The target, photoactive yellow protein from Hyphomicrobiales, has the sequence: MAFASIDFNAPDLAKRIEQLSQYDLDRLPFGVILLDREGTITFYSETEARQSGYAGSAIGQNFFALSRASGGDDLRARVLKAREAGFVDLEFGWPNDYANPKRELRLRVQSSRQGGVWLFLERDL
The starting minibinder, 63 residues long, has the sequence: SDEEEDAAVEALKEVLEDIAEHEPELPYILVRVPSPRVYRALLRFQRRFRRRFPGRMEVRLQR

Predicted complex (target, then binder):
Amino acid sequence: MAFASIDFNAPDLAKRIEQLSQYDLDRLPFGVILLDREGTITFYSETEARQSGYAGSAIGQNFFALSRASGGDDLRARVLKAREAGFVDLEFGWPNDYANPKRELRLRVQSSRQGGVWLFLERDL
Amino acid sequence: SDEEEDAAVEALKEVLEDIAEHEPELPYILVRVPSPRVYRALLRFQRRFRRRFPGRMEVRLQR
């Protein structure tokens, strides 16, 4: 029920996401990543795994090391600084998705209740 | 509180300045903020920020 109504553009997206089970998170039409305070991936949705094309196990990996391998070196500083803002809700548009450079990528960064950050990734397919 | 909101504004400014320095090719940044106080502070900052960031920067007040 609530899963079907969750829109990438929702003002309170992180709050809504935090009400979902892992099963529901994995079925969202956009990617979902949770980072702890150190930048370690503690959740990596099935949609993100499929859309990013990442072949390895993401959970337990450091996000900026993963981004570096995909050519996204500068993403790290943005994500880490965003968590310090406390109520951050930042959206960036990249003209080229690192997984498929012909696609645009929308990245949304929001603070997590647990002290890290949520990343939401919607790709123009 | 006002103090928490002011601290958040300063942290957001630091993030945005870091982006302008290291990500000048981003086409846009959208900042969604929860209160009129933070909104007004970021609108004031936006004028200065536009001189350093060639992409579009938008601040949107949300309830």

Photoactive yellow protein is a bacterial blue-light receptor. The site combined a helical face, including Asp74, Leu75, Arg78, Val79, Lys81 and Ala82, with a strand running from Asp89 to Trp94. It was therefore partly greasy and partly charged, with acidic and basic residues close together. The starting binder met it mainly through helix 1 and strand 1, the latter pairing backbone to backbone with the target's Asp89 and Glu91. The structures and binding effects described here are plausible, but all were computed and none was measured. The starting design served as the first current lead.

Trial 1 made one edit, p.Leu26Ile, in the loop before strand 1. In this binder, p.Leu26Ile was predicted not to alter binding appreciably, and the current lead stood. Leu26 had rested against the target's Phe92 and Trp94, and Ile26 did the same. The likely reason is that the two side chains are equally greasy and similar in size.

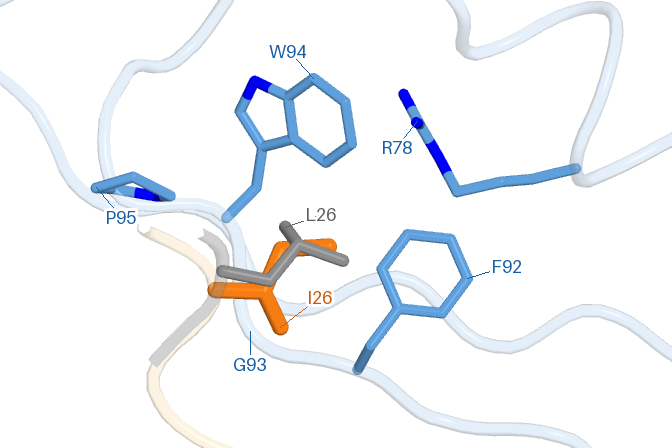
Close-up of p.Leu26Ile, with the old side chain in gray, the new one in orange and the target's Arg78, Phe92, Gly93, Trp94 and Pro95 in blue. Dashes in these pictures mark polar contacts in a single prediction; only those that persist from model to model count as bonds in the text.

Trial 2 placed a proline in strand 1 with p.Leu30Pro. Once the p.Leu30Pro variant was considered, binding to the target was expected to decrease greatly relative to the current lead, so the edit was dropped. Leu30 had shared backbone hydrogen bonds with the target's Glu91 and lain against it. Proline lacks the backbone N–H of other residues, which probably disrupted this pairing; the variant could not be placed reliably on the target.

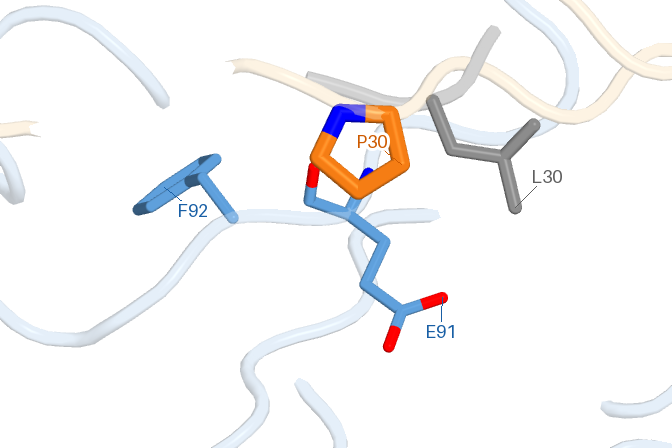
Close-up of p.Leu30Pro with the target's Glu91 and Phe92.

Trial 3 joined two edits, p.Glu23Lys/p.Arg32Lys, the first in the loop after helix 1 and the second in strand 1. Predicted affinity for the p.Glu23Lys/p.Arg32Lys variant went down plainly, and the current lead was kept. Glu23 had only grazed the target's Leu75 and Trp94, whereas Arg32 had formed salt bridges with Asp89 and Glu91. The modelled complex was too uncertain to show what replaced these contacts, and the trial could not say which edit did the harm.

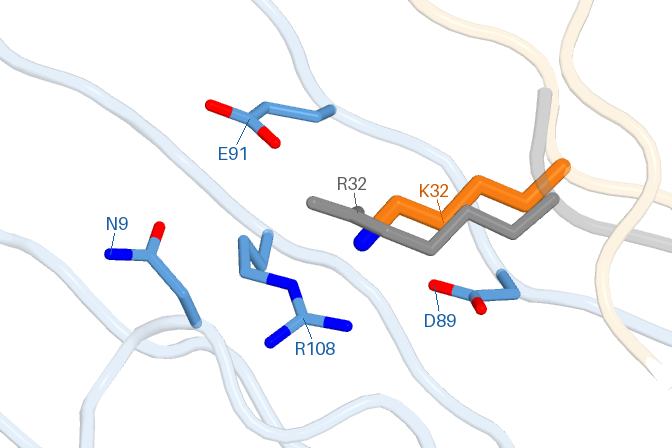
Close-up of p.Arg32Lys from trial 3 with the target's Asn9, Asp89, Glu91 and Arg108.

Trial 4 returned to the loop with p.Leu26Val. Computed binding affinity following p.Leu26Val turned out higher, and the variant became the current lead. Val26 kept its contact with the target's Trp94 but lost the one with Phe92. Elsewhere, the binder's Glu25 gained contact with Pro95, while Val31 gave up Leu90. This mixed exchange does not clearly explain the gain.

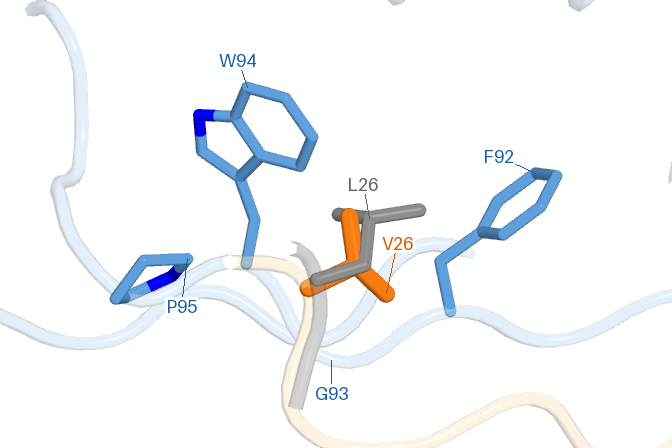
Close-up of p.Leu26Val with the target's Phe92, Gly93, Trp94 and Pro95.

Trial 5 put a charge near the end of helix 1 with p.Ile19Glu. Computationally, the binder carrying p.Ile19Glu bound far less favorably than the current lead, and it was set aside. Ile19 had nestled against the target's Phe92; Glu19 instead formed a salt bridge with Arg78. The new ion pair apparently did not repay the loss of a greasy contact with an aromatic ring.

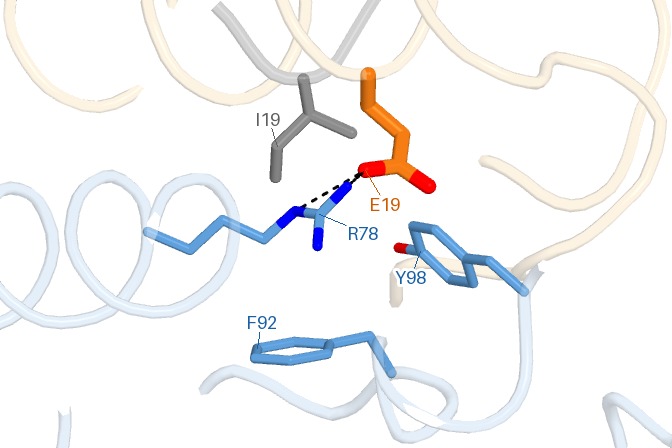
Close-up of p.Ile19Glu with the target's Arg78, Phe92 and Tyr98.

Trial 6 combined p.Tyr28Lys/p.Gln62Tyr, one edit at the start of strand 1 and the other in strand 2. In this binder, p.Tyr28Lys/p.Gln62Tyr was predicted to reduce binding greatly, and neither edit was retained. Tyr28 had hydrogen-bonded to the target's Glu91, shared backbone hydrogen bonds with Gly93 and covered Phe92; Gln62 had touched only Pro11. Losing the aromatic ring at position 28 may have mattered, but the edits were not separated and the new pose was unreliable.

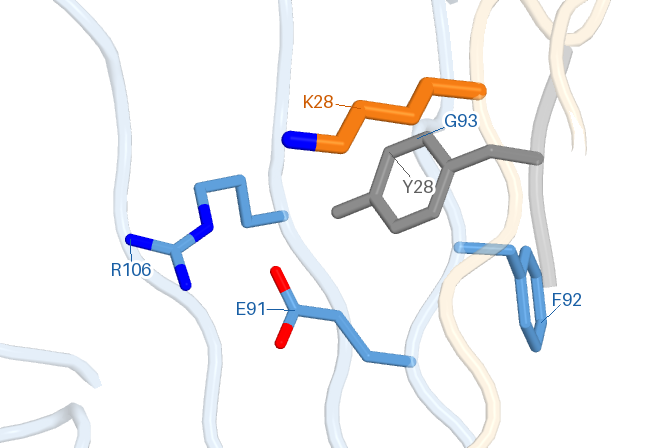
Close-up of p.Tyr28Lys from trial 6 with the target's Glu91, Phe92, Gly93 and Arg106.

Trial 7 introduced p.Glu23Trp in the loop after helix 1. Once the p.Glu23Trp variant was considered, binding to the target was expected to increase greatly relative to the current lead, which it replaced. Glu23 had paired with the target's Arg78 but sat near the like-charged Asp74. Trp23 gave up that salt bridge and spread over Arg68, Gly71, Leu75 and Trp94. A large aromatic surface probably suited this patch better than a small acid did.

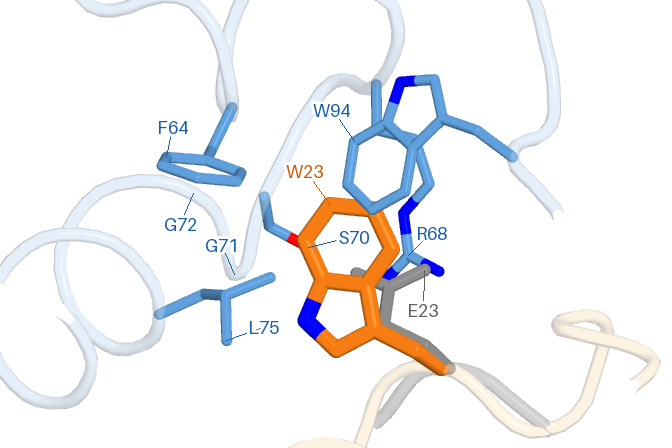
Close-up of p.Glu23Trp, the old binder laid onto the new pose, with the target's Phe64, Arg68, Ser70, Gly71, Gly72, Leu75 and Trp94.

Trial 8 tested p.Val26Leu/p.Gln62Arg, restoring the original leucine in the loop and adding a charge in strand 2. Predicted affinity for the p.Val26Leu/p.Gln62Arg variant went down sharply, so Val26 and Gln62 stayed. Leu26 made firmer contact with the target's Phe92, Trp94 and Pro95 than Val26 had, and Arg62 formed a salt bridge with Asp89. These apparent gains do not explain the drop, and the edits were not separated.

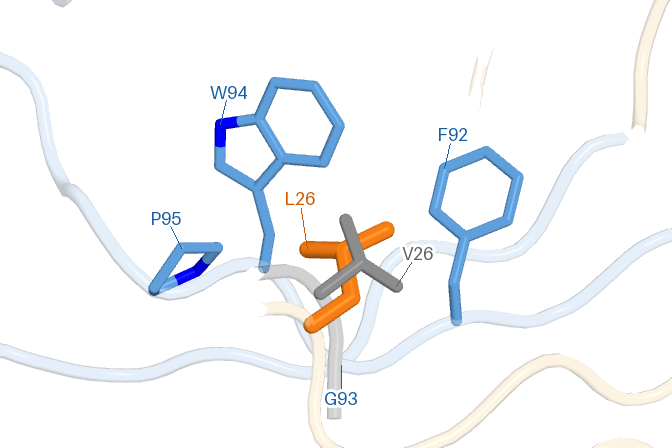
Close-up of p.Val26Leu from trial 8 with the target's Phe92, Gly93, Trp94 and Pro95.

Trial 9 set a proline within helix 1 through p.Glu14Pro. Computed binding affinity following p.Glu14Pro turned out much lower, and the edit was rejected. Glu14 had formed salt bridges with the target's Arg78 and Lys81, whereas Pro14 only brushed Arg78. The uncharged replacement could not keep those ion pairs, and proline also tends to disturb helices, so either effect may have contributed.

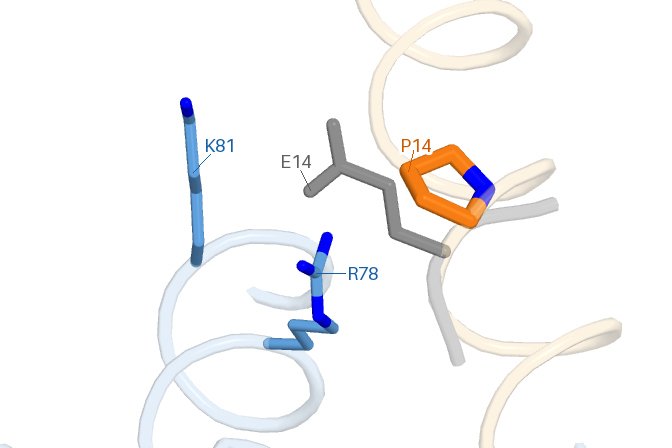
Close-up of p.Glu14Pro with the target's Arg78 and Lys81.

Trial 10 trimmed a neighboring helix residue with p.Val15Ala. Computationally, the binder carrying p.Val15Ala bound far less favorably than the current lead, which remained in place. Val15 had filled space against the target's Arg78 and Val79; Ala15 kept only a faint contact with Arg78. The smaller side chain presumably left part of this greasy contact unfilled.

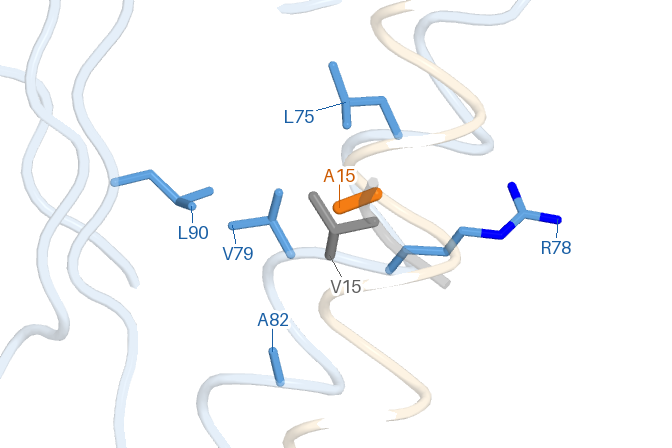
Close-up of p.Val15Ala with the target's Leu75, Arg78, Val79, Ala82 and Leu90.

Trial 11 paired p.Asp18Ala/p.Leu30Ile, in helix 1 and strand 1. In this binder, p.Asp18Ala/p.Leu30Ile was predicted to boost binding, and both edits were carried forward. Asp18 had lain near the target's like-charged Asp74 while touching Arg78; Ala18 touched Leu75 and Arg78. Ile30 preserved the backbone pairing and contact with Glu91. Relief of repulsion at position 18 is a reasonable inference, but the edits were never tested apart.

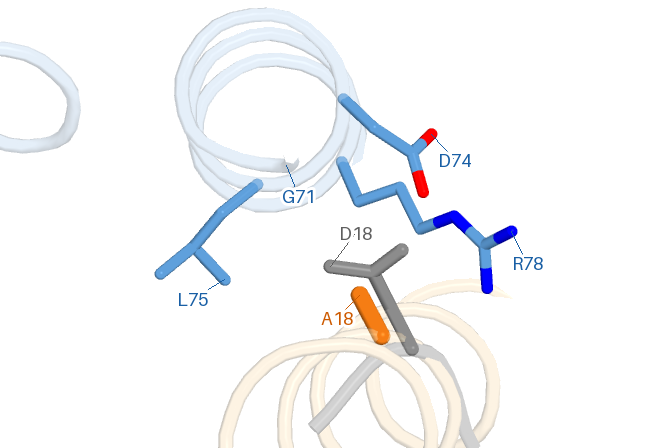
Close-up of p.Asp18Ala from trial 11 with the target's Gly71, Asp74, Leu75 and Arg78.

Trial 12 changed the early part of helix 1 with p.Ala7Glu. Once the p.Ala7Glu variant was considered, binding to the target was expected to stay about level with the current lead, and the edit was not adopted. Both Ala7 and Glu7 made only marginal contact with the target's Ala85, which probably explains why the added charge mattered little.

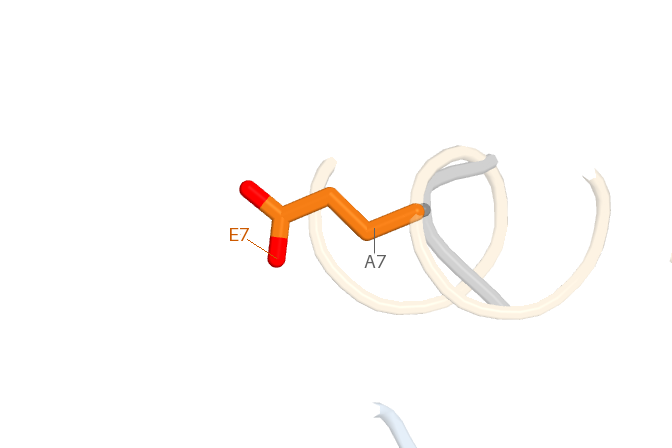
Close-up of p.Ala7Glu, with no target residue close enough to be drawn.

Trial 13 examined p.Arg32Lys alone, in strand 1. Predicted affinity for the p.Arg32Lys variant stayed about the same, and Arg32 was retained. Arg32 had formed salt bridges with the target's Asp89 and Glu91. Lys32 lost both but kept the backbone hydrogen bonds and contact with Asp89, which may have been enough.

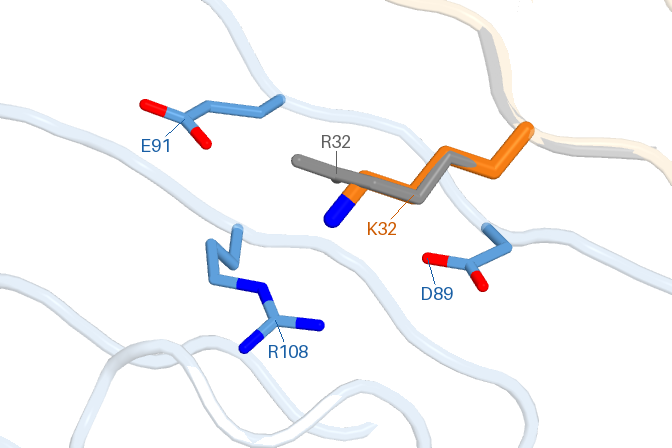
Close-up of p.Arg32Lys from trial 13 with the target's Asp89, Glu91 and Arg108.

Trial 14 repeated p.Val15Ala on the newer lead. Computed binding affinity following p.Val15Ala turned out lower, and Val15 was kept. As before, alanine lost the contact with the target's Val79, though it still met Arg78. Nearby, the binder's His22 lost its backbone hydrogen bond to Arg68, and Trp23 lost its contact with that residue. The shorter side chain again seemed to fill the site less well.

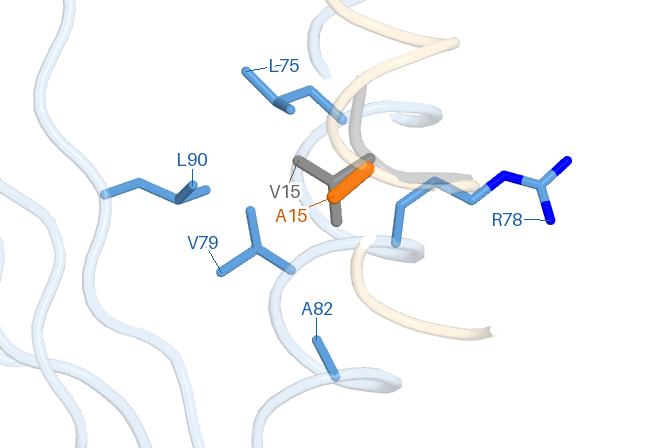
Close-up of p.Val15Ala from trial 14 with the target's Leu75, Arg78, Val79, Ala82 and Leu90.

Trial 15 removed the charge at position 32 altogether with p.Arg32Ala. Computationally, the binder carrying p.Arg32Ala bound comparably to the current lead, which was left unchanged. Ala32 lost the salt bridges with the target's Asp89 and Glu91 but preserved the backbone pairing and contact with Asp89. The side-chain charge therefore appeared dispensable in this design.

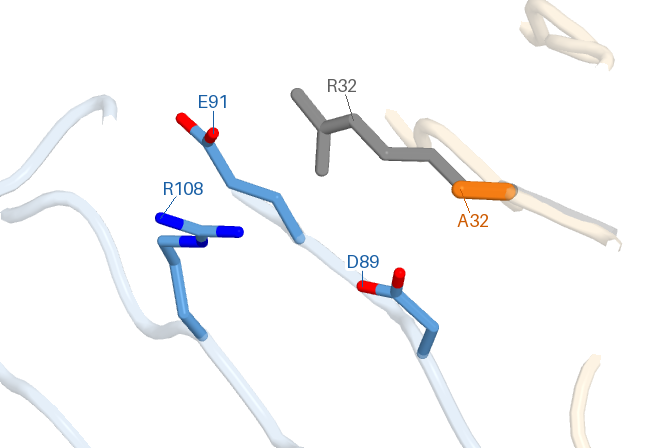
Close-up of p.Arg32Ala with the target's Asp89, Glu91 and Arg108.

Trial 16 enlarged the loop side chain with p.Val26Tyr. In this binder, p.Val26Tyr was predicted to reduce binding greatly, and Val26 was kept. Val26 had touched the target's Phe92 and Pro95; Tyr26 kept Pro95, lost Phe92 and reached Glu104. The binder's Ala18 also lost Leu75, and its Glu14 lost Lys81. The bulkier ring probably fitted poorly here.

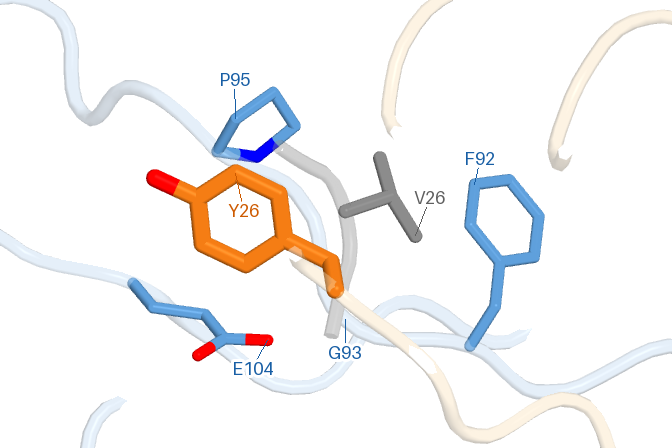
Close-up of p.Val26Tyr with the target's Phe92, Gly93, Pro95 and Glu104.

Trial 17 altered two loop residues together, p.Trp23Phe/p.Val26Leu. Once the p.Trp23Phe/p.Val26Leu variant was considered, binding to the target was expected to stay about level with the current lead, and neither edit was taken up. Phe23 kept the target's Arg68, Gly71, Leu75 and Trp94 but lost Gly72, while Leu26 added Trp94 to Phe92 and Pro95. Retaining an aromatic ring at position 23 may account for the small net effect, although opposing effects could have cancelled.

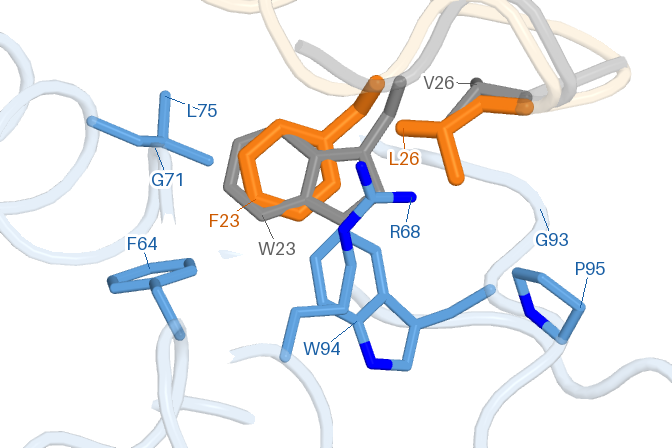
Close-up of p.Trp23Phe/p.Val26Leu with the target's Phe64, Arg68, Gly71, Leu75, Gly93, Trp94 and Pro95.

Trial 18 made p.Ala8Gly in helix 1. Predicted affinity for the p.Ala8Gly variant stayed about the same, and Ala8 was retained. Ala8 had rested on the target's Ala85, a contact that became marginal with glycine. So small a side chain probably had little to lose.

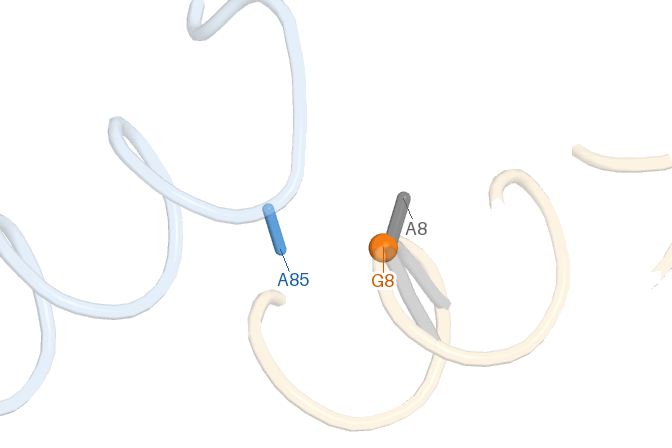
Close-up of p.Ala8Gly with the target's Ala85.

The best design overall was the one from trial 11, which carried p.Asp18Ala, p.Glu23Trp, p.Leu26Val and p.Leu30Ile and was predicted to bind far better than the starting design: SDEEEDAAVEALKEVLEAIAEHWPEVPYIIVRVPSPRVYRALLRFQRRFRRRFPGRMEVRLQR

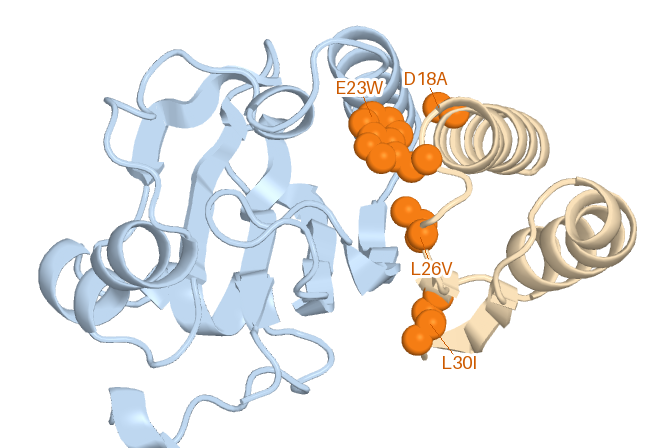
The whole final complex, with the target in pale blue, the binder in pale orange and the side chains that differ from the start as orange spheres.

Taken together, the predictions favor a binder that lays a greasy helix against the target's Leu75, Arg78, Val79 and Phe92 and pairs a strand with Asp89 to Gly93. Position 23 gave the largest single gain and favors a broad aromatic side chain over Glu; Phe looked tolerable, though it was tried only alongside another edit. Position 19 favors a greasy residue over an acid, and position 15 favors Val over Ala. Position 14 favors Glu, which can pair with the target's Arg78 and Lys81, over Pro. At position 18, small and uncharged Ala seems preferable to an acid near the target's Asp74, but that edit was tested only together with p.Leu30Ile.

Position 26 favors a compact aliphatic residue. Val improved on Leu in the starting design, a return to Leu gave mixed results in combination with other edits, and Tyr was strongly disfavored. In strand 1, backbone pairing deserves protection: Pro at position 30 is to be avoided, while Ile appeared acceptable. Tyr28 is best kept, though the evidence against Lys came from a double edit. Arg32 tolerated both Lys and Ala in the later design, so its charge is a weak lever, and positions 7 and 8 offered little to gain from the edits tried. More generally, a new salt bridge did not reliably compensate for lost greasy contact, and a longer list of contacts did not guarantee stronger predicted binding.